# Interface replacements in a minibinder against a DUF5672 protein

The target was a DUF5672 domain-containing protein from Sordariomycetes fungi, and the sequence used may represent a single domain.

Target sequence: MIETNLDPHVVPIILHFASVLAPWWTLILYTLEDNWKMPPSATFRRAVETGKLSIKFLPADTKLTNSGSVSRFLAKPWLWEQLAWAERILMFQADSILCAGAEMTVDDFVEYDLVGAPIDAHYGQGYNGGLSIRNPSLFLRITRETDFEKSGDEFEDQWFYKEAKARADKGQGVNLPEVDVAKQFAVETIDYPRPLGYHQPERWRKDQMKEIEAWCPEVRMLLGRRAL

Starting 90-residue minibinder: SSYAEVLENIAELMALAVEFVSDDGFRKLGDIYEERAKAKLSEMPDVDEEEIELMNKYFDLLKKAENKKEFKKVAERFQKEAEELRKRKQ

Predicted complex (target, then binder):
């Protein structure tokens, strides 16, 4: 997770991900050193002390104020250089959730180099990046071989999908799931009744929130959020 | 880690999260974390009777909470008693 200033409402979301993920997943919070304070949570402190959660600092001049600045940051090699030791990462935002009642786990999807909630063709292509599994070595190569700012793409997840898909089409061993698989991982603009996770369910699935809450009551942590 | 530590962590998570759920959503929050506590119990070989009794006591009290404020107070007491039990077993 990347949060330049950790809002108190994000703390229970981080702890929920930590509790749902298998023991071999370690969590990383990237934040600004100048903004960093240990939250008043014994569980959070203990997660940091045991190494379940690592606090890491962004470059001091990093400014993530809108989707454009976030996309430009993620499209640079720095983050992927930090993560290149990992075969797979799970990227998650504070408006995403994993459903503890799901039969599938994140580990059922780690064979893919990129997966997230599949995007309906009316909105774009590929997968939503706000809850996604990524191969950091592939993403690092993409940032070094191609230029996001020259691509004409507005969003990093659209750009990374296009570049990953191009490499898959060239037979470079890039493994991308079909929509019928990706929708089991997460739901945003394409529906699936019992997904592993959600990104922004109230924004995209407003009329289905009763059914979603019946499957994944955890989405209530996203709905009850206070603007502080 | 001990089952008392698992209960301590779940109790604090509920105490923090209940601040941010709707006034009518706190019961479902309790139900989610009860199922998680029971699932974790089935995975751990060395859970003692005191730890099981603590779990059952506090999830029963959480179901009786009439509002978010009462739920939070019960969850904070659960966290404190789980912490005390964990420390006695060090």

The site was largely helical. Target Pro8, Pro12, Leu15 and Met221 offered nonpolar surface, while Ser41, Thr43 and Arg46 formed a polar patch. The binder's first helix met both regions, and its following loop and second helix reached target His16, Ser19, Pro217, Glu218 and Arg220. All structures and effects came from computational prediction, and none was confirmed experimentally.

## 1. Val21Ile and Ile32Val

Together, Val21Ile and Ile32Val gave a large predicted gain over the starting design and were carried forward. Binder loop residue 21 still lay against target Arg220 and Met221, and residue 32 in helix 2 against target Pro217 and Glu218. With the partners unchanged, the contacts did not explain the gain, although adding a carbon at one position and removing one at the other may have improved the fit.

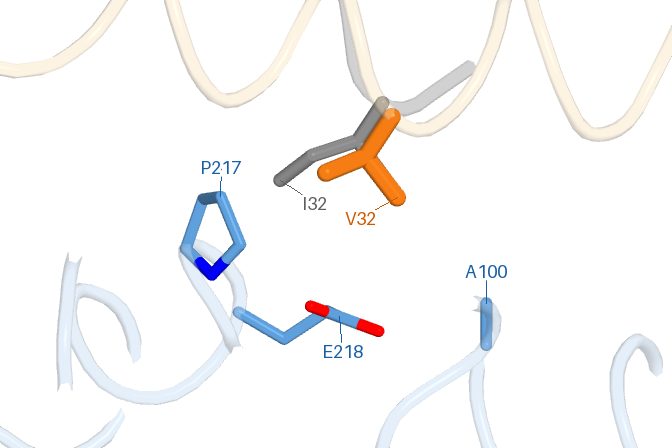
Ile32Val near target Pro217 and Glu218, with the old side chain gray, the new one orange and target residues blue. Only one of the repeated predictions is pictured each time, with dashes for its possible hydrogen bonds; some don't hold up in repeat predictions, and the text doesn't count them.

## 2. Glu8Ala and Arg36Gln

The mutant carrying Glu8Ala and Arg36Gln outperformed the running best in silico and took its place. In helix 1, Ala8 gave up a salt bridge to target Arg46. In helix 2, Arg36 had hydrogen-bonded to the backbone of target Ser19; Gln36 also bonded to that serine and rested against target Ala100, while binder Lys40 took up the backbone bond. The salt bridge thus appeared dispensable in this pairing.

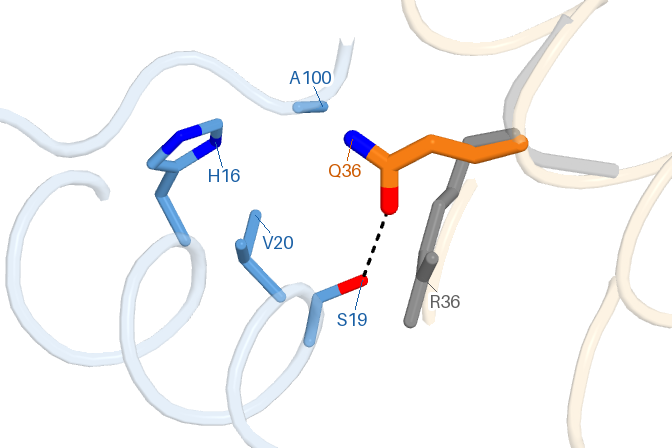
Arg36Gln with target His16, Ser19, Val20 and Ala100.

## 3. Phe20Tyr and Lys73Glu

Phe20Tyr with Lys73Glu left predicted binding essentially unchanged, and neither was kept. Like phenylalanine, Tyr20 in helix 1 covered target Pro8, His9 and Pro12, suggesting that the hydroxyl added little to the ring. Binder position 73, in helix 4, had no consistent partner on the target with either charge.

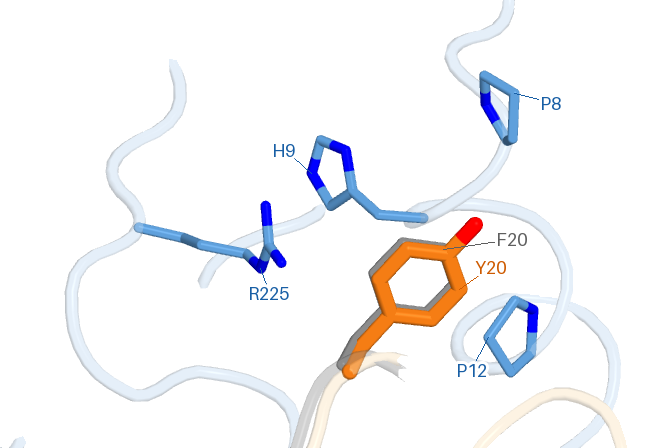
Phe20Tyr with target Pro8, His9, Pro12 and Arg225.

## 4. Ala8Ser and Leu13Phe

Ala8Ser and Leu13Phe caused a large predicted loss and were discarded. Binder Ala8 had only grazed target Thr43 and Arg46, whereas Leu13 in helix 1 had nestled against target Pro12, Leu15 and His16. The mutant could not be placed reliably on the target, so crowding by the larger ring remained a conjecture.

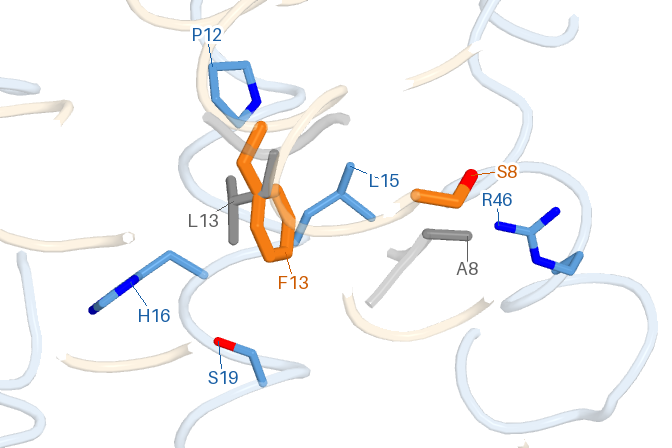
Leu13Phe and Ala8Ser with target Pro12, Leu15, His16 and Arg46.

## 5. Glu5His and Leu29Arg

With Glu5His and Leu29Arg, the design was expected to be a much weaker binder, and the running best stood. Glu5 in helix 1 had leaned on target Arg46, while Leu29 in helix 2 had lacked a stable target contact. No trustworthy bound arrangement emerged. Losing an acid beside the target arginine, or disturbing the binder's own packing with a new charge, could have contributed.

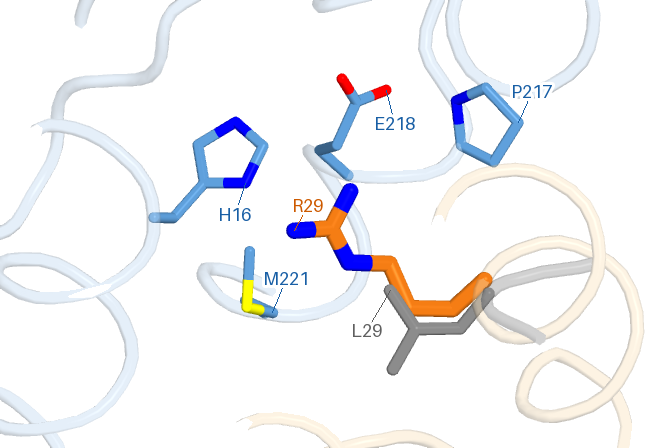
Leu29Arg laid onto the earlier design's pose, with target His16, Pro217, Glu218 and Met221.

## 6. Leu13Met and Gly25Tyr

The combination of Leu13Met and Gly25Tyr underperformed in silico and was dropped. Met13 touched target Leu15 and Ser19 but lacked leucine's contacts with Pro12 and His16. Binder Tyr33 also lost its packing against target His16, and binder Lys40 its backbone bond. In the loop, where glycine had skimmed target Arg220, Tyr25 engaged both Arg220 and Glu213, apparently without compensating.

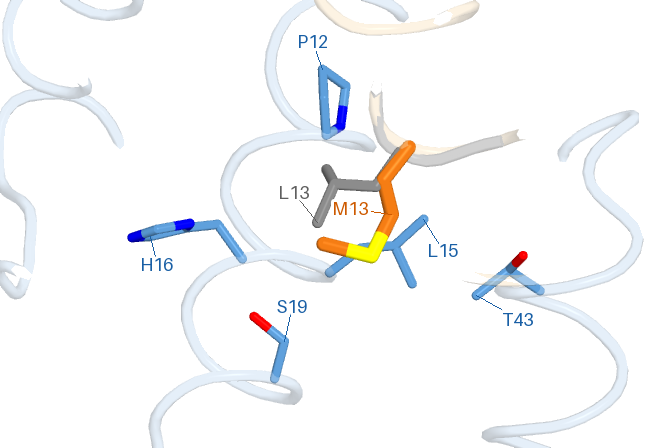
Leu13Met with target Pro12, Leu15, His16 and Ser19.

## 7. Ile10Leu and Ser22Pro

Ile10Leu and Ser22Pro produced a predicted gain, and this mutant became the running best. In the loop, Pro22 exchanged serine's hydrogen bond to target Arg220 for nonpolar contact with target Leu223. Leu10 in helix 1 brushed target Ser19, where isoleucine had made no regular contact. Proline's packing and rigidity may have helped, although its effect was not isolated. Binder Phe20 lost contact with target Pro12, and binder Lys40 its bond to target Ser19.

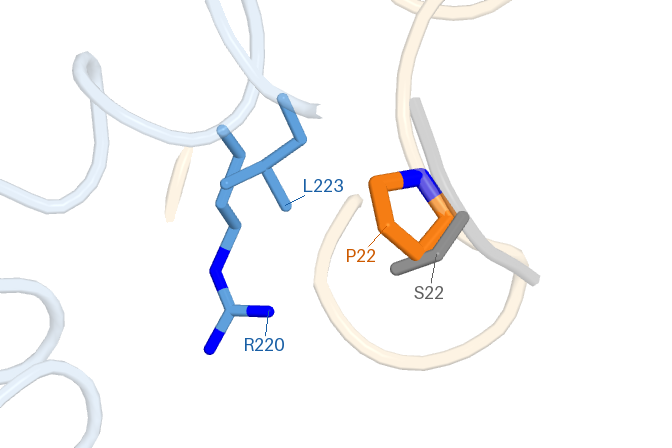
Ser22Pro with target Arg220 and Leu223.

## 8. Ala17Ser and Asp24Val

Ala17Ser plus Asp24Val performed about as well as the running best in silico and was not adopted. Ser17 in helix 1 kept alanine's contact with target Met221 and added Pro12. In the loop, Val24 forfeited the salt bridge to target Arg220, against which binder Lys28 now settled. These changes may have been minor or may have cancelled out.

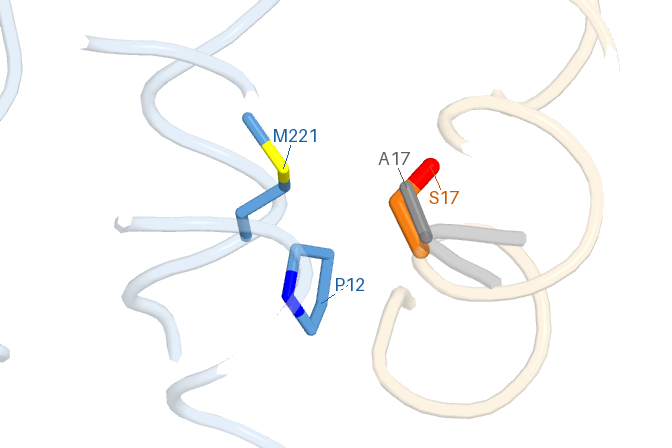
Ala17Ser with target Pro12 and Met221.

## 9. Glu12Asp and Phe20Tyr

Introducing Glu12Asp and Phe20Tyr made no appreciable predicted difference, so the running best remained. Although shorter, Asp12 in helix 1 preserved the hydrogen bonds to target Ser41 and Thr43 and to the backbone of Ala42 and Thr43. Either carboxylate therefore seemed to suit this cluster of donors. Binder Tyr20 retained target Pro8 and His9, adding packing and a backbone hydrogen bond with target Arg225 to no net benefit.

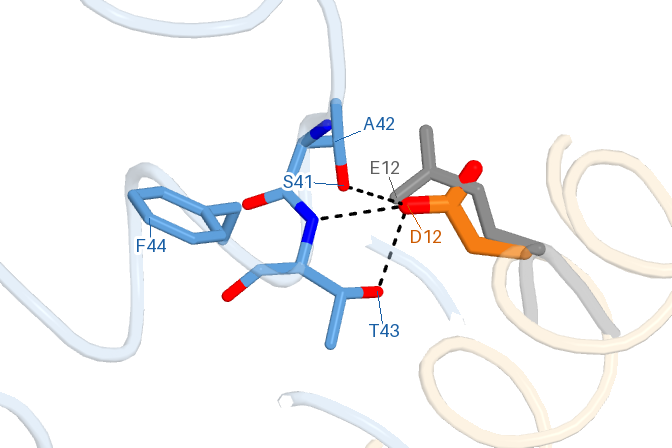
Glu12Asp with target Ser41, Ala42, Thr43 and Phe44.

## 10. Ala17Gln and Asp24Pro

Ala17Gln and Asp24Pro led to a predicted loss and were set aside. Binder Gln17 touched target Pro12 as well as Met221, Pro24 lost the salt bridge to target Arg220, and binder Leu29 met target Glu218. Because mutant 8 had shed the same bridge without a net penalty, glutamine's bulk or proline's constraint on the loop seemed a likelier cause.

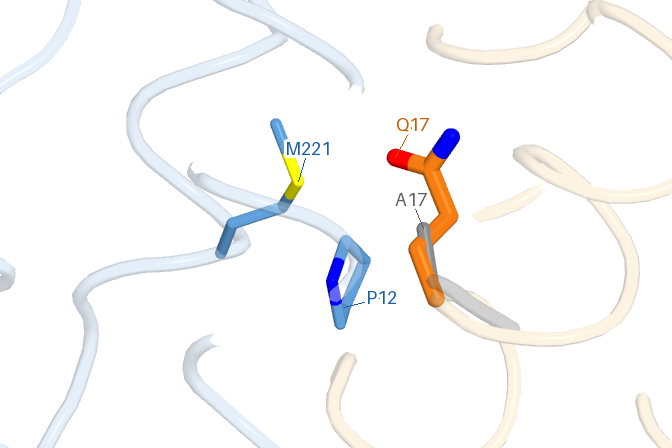
Ala17Gln with target Pro12 and Met221.

## 11. Leu13Gln and Phe20Pro

The mutant bearing Leu13Gln and Phe20Pro was expected to be a weaker binder and was not retained. Binder Gln13 hydrogen-bonded to target Ser19 and the Leu15 backbone but no longer lay against Pro12 or His16. Binder Pro20 made only glancing contacts where the ring had covered target Pro8 and His9. The new bonds probably did not repay the lost packing, and proline may also have strained helix 1.

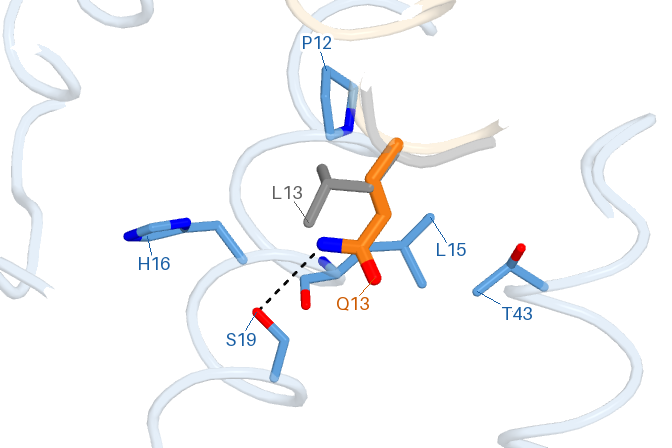
Leu13Gln with target Pro12, Leu15, His16 and Ser19.

## 12. Asn9Arg and Tyr33Leu

Asn9Arg with Tyr33Leu underperformed severely in silico, leaving the running best in place. Arg9 in helix 1 still touched target Thr43 but lost asparagine's hydrogen bonds to Thr43 and Arg46. Leu33 in helix 2 lost both the hydrogen bond and the packing that tyrosine had made with target His16. Both losses plausibly mattered, and positive charge near target Arg46 may have compounded them.

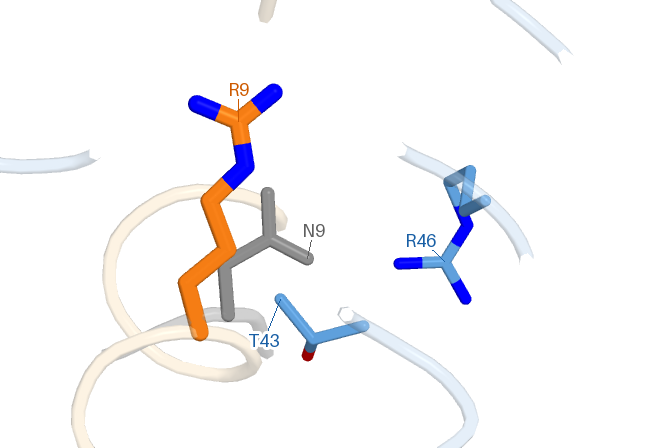
Asn9Arg with target Thr43 and Arg46.

## 13. Leu13Thr and Tyr33Val

Pairing Leu13Thr with Tyr33Val resulted in a predicted loss, and neither was adopted. Binder Thr13 held on to target Pro12 and Leu15, but neither smaller side chain engaged target His16 as its predecessor had. New contacts elsewhere, including binder Met14 with target Met221, apparently did not offset this.

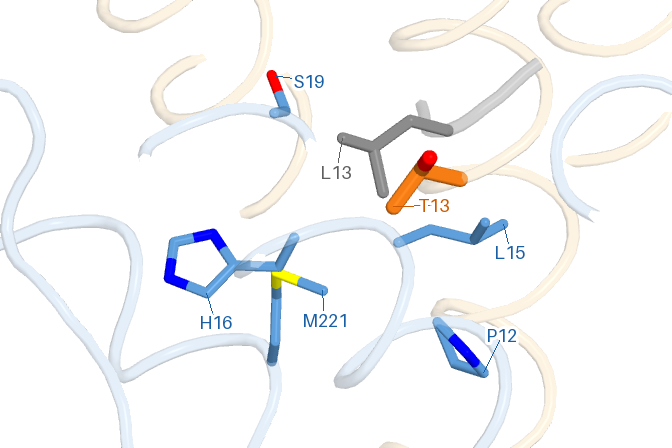
Leu13Thr with target Pro12, Leu15, His16 and Met221.

## 14. Ala4Asp and Asn9Glu

Ala4Asp and Asn9Glu were jointly neutral in silico, and the running best was unchanged. Position 4 in helix 1 had no persistent target contact before or after. Binder Glu9 stayed against target Thr43 and traded asparagine's hydrogen bonds for a salt bridge to target Arg46, seemingly an even exchange.

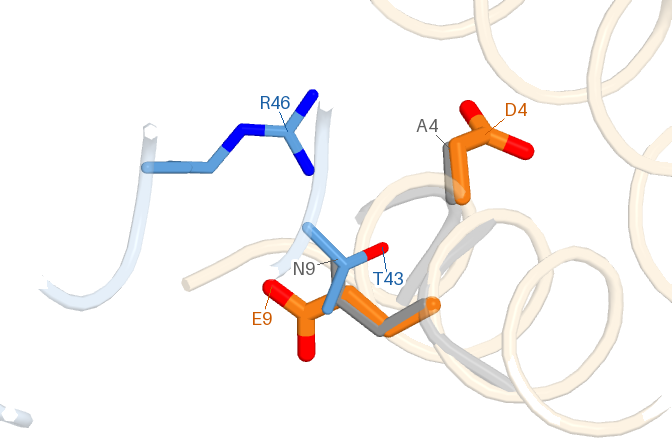
Asn9Glu and Ala4Asp with target Thr43 and Arg46.

## 15. Ile21Trp and Tyr33Ser

Ile21Trp and Tyr33Ser were expected to yield a weaker binder and were not carried forward. Binder Trp21 kept target Arg220 and Met221 and extended to Pro217, which binder Lys28 no longer touched. Ser33 lacked tyrosine's contacts with target His16. This again suggested a role for the tyrosine, although a cost from tryptophan's bulk could not be excluded.

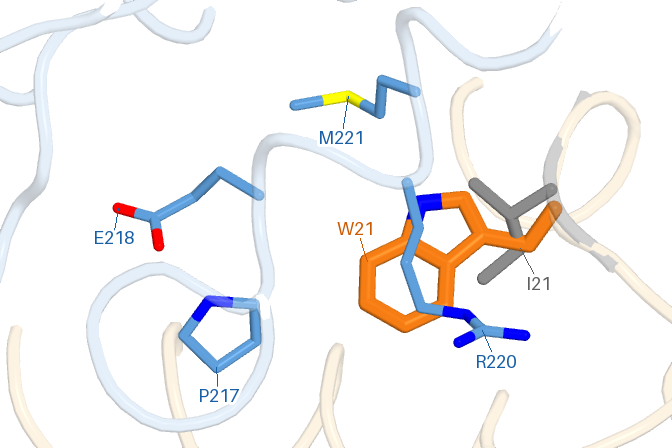
Ile21Trp with target Pro217, Glu218, Arg220 and Met221.

## 16. Leu13Phe and Arg86Gln

Leu13Phe together with Arg86Gln brought a large predicted loss, and both were rejected. Gln86 removed a positive charge in helix 4 that had sat near target Arg46, yet no dependable complex was obtained. As mutant 4 had behaved similarly, the shared phenylalanine was the likelier cause, perhaps fitting poorly where leucine had met target Pro12, Leu15 and His16.

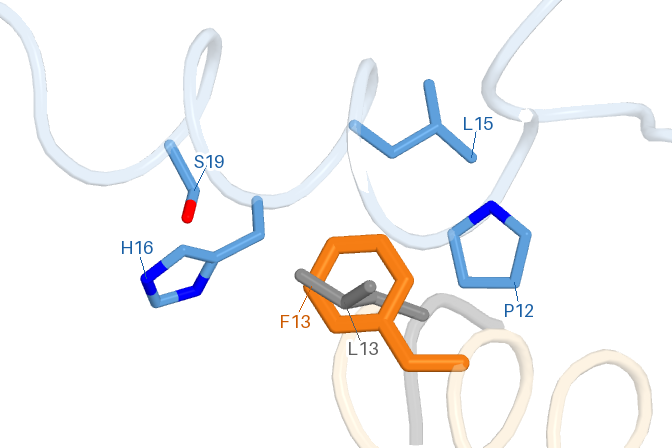
Leu13Phe with target Pro12, Leu15, His16 and Ser19.

## Overall design and target preferences

Mutant 7 was the best overall and was expected to be a much stronger binder than the starting design. It carried Val21Ile, Ile32Val, Glu8Ala, Arg36Gln, Ile10Leu and Ser22Pro, and its interface was predicted with confidence.

Final sequence: SSYAEVLANLAELMALAVEFIPDDGFRKLGDVYEEQAKAKLSEMPDVDEEEIELMNKYFDLLKKAENKKEFKKVAERFQKEAEELRKRKQ

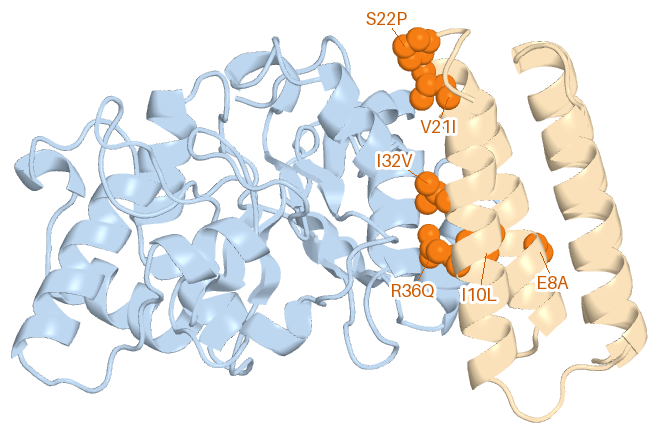
The final complex, with the target pale blue, the binder pale orange and side chains that differ from the start as orange spheres.

The predictions favored leucine at binder position 13, against target Pro12, Leu15 and His16, and tyrosine at 33, bonding to His16. At the polar patch they favored hydrogen-bond acceptors: Glu or Asp at binder position 12 for target Ser41 to Thr43, and Asn or Glu at 9 for target Thr43 and Arg46. Around these, the preferred binder had an aromatic ring at 20, a small residue at 17, glutamine at 36, and nonpolar Ile21, Pro22 and Val32 along the target stretch from Pro217 to Leu223.

Because replacements came in pairs, these individual preferences remained inferences. The predictions argued most consistently against replacing binder Leu13, especially with phenylalanine, and against shrinking Tyr33. More tentatively, they disfavored arginine at 9 or 29, histidine at 5, and proline at 20 or 24.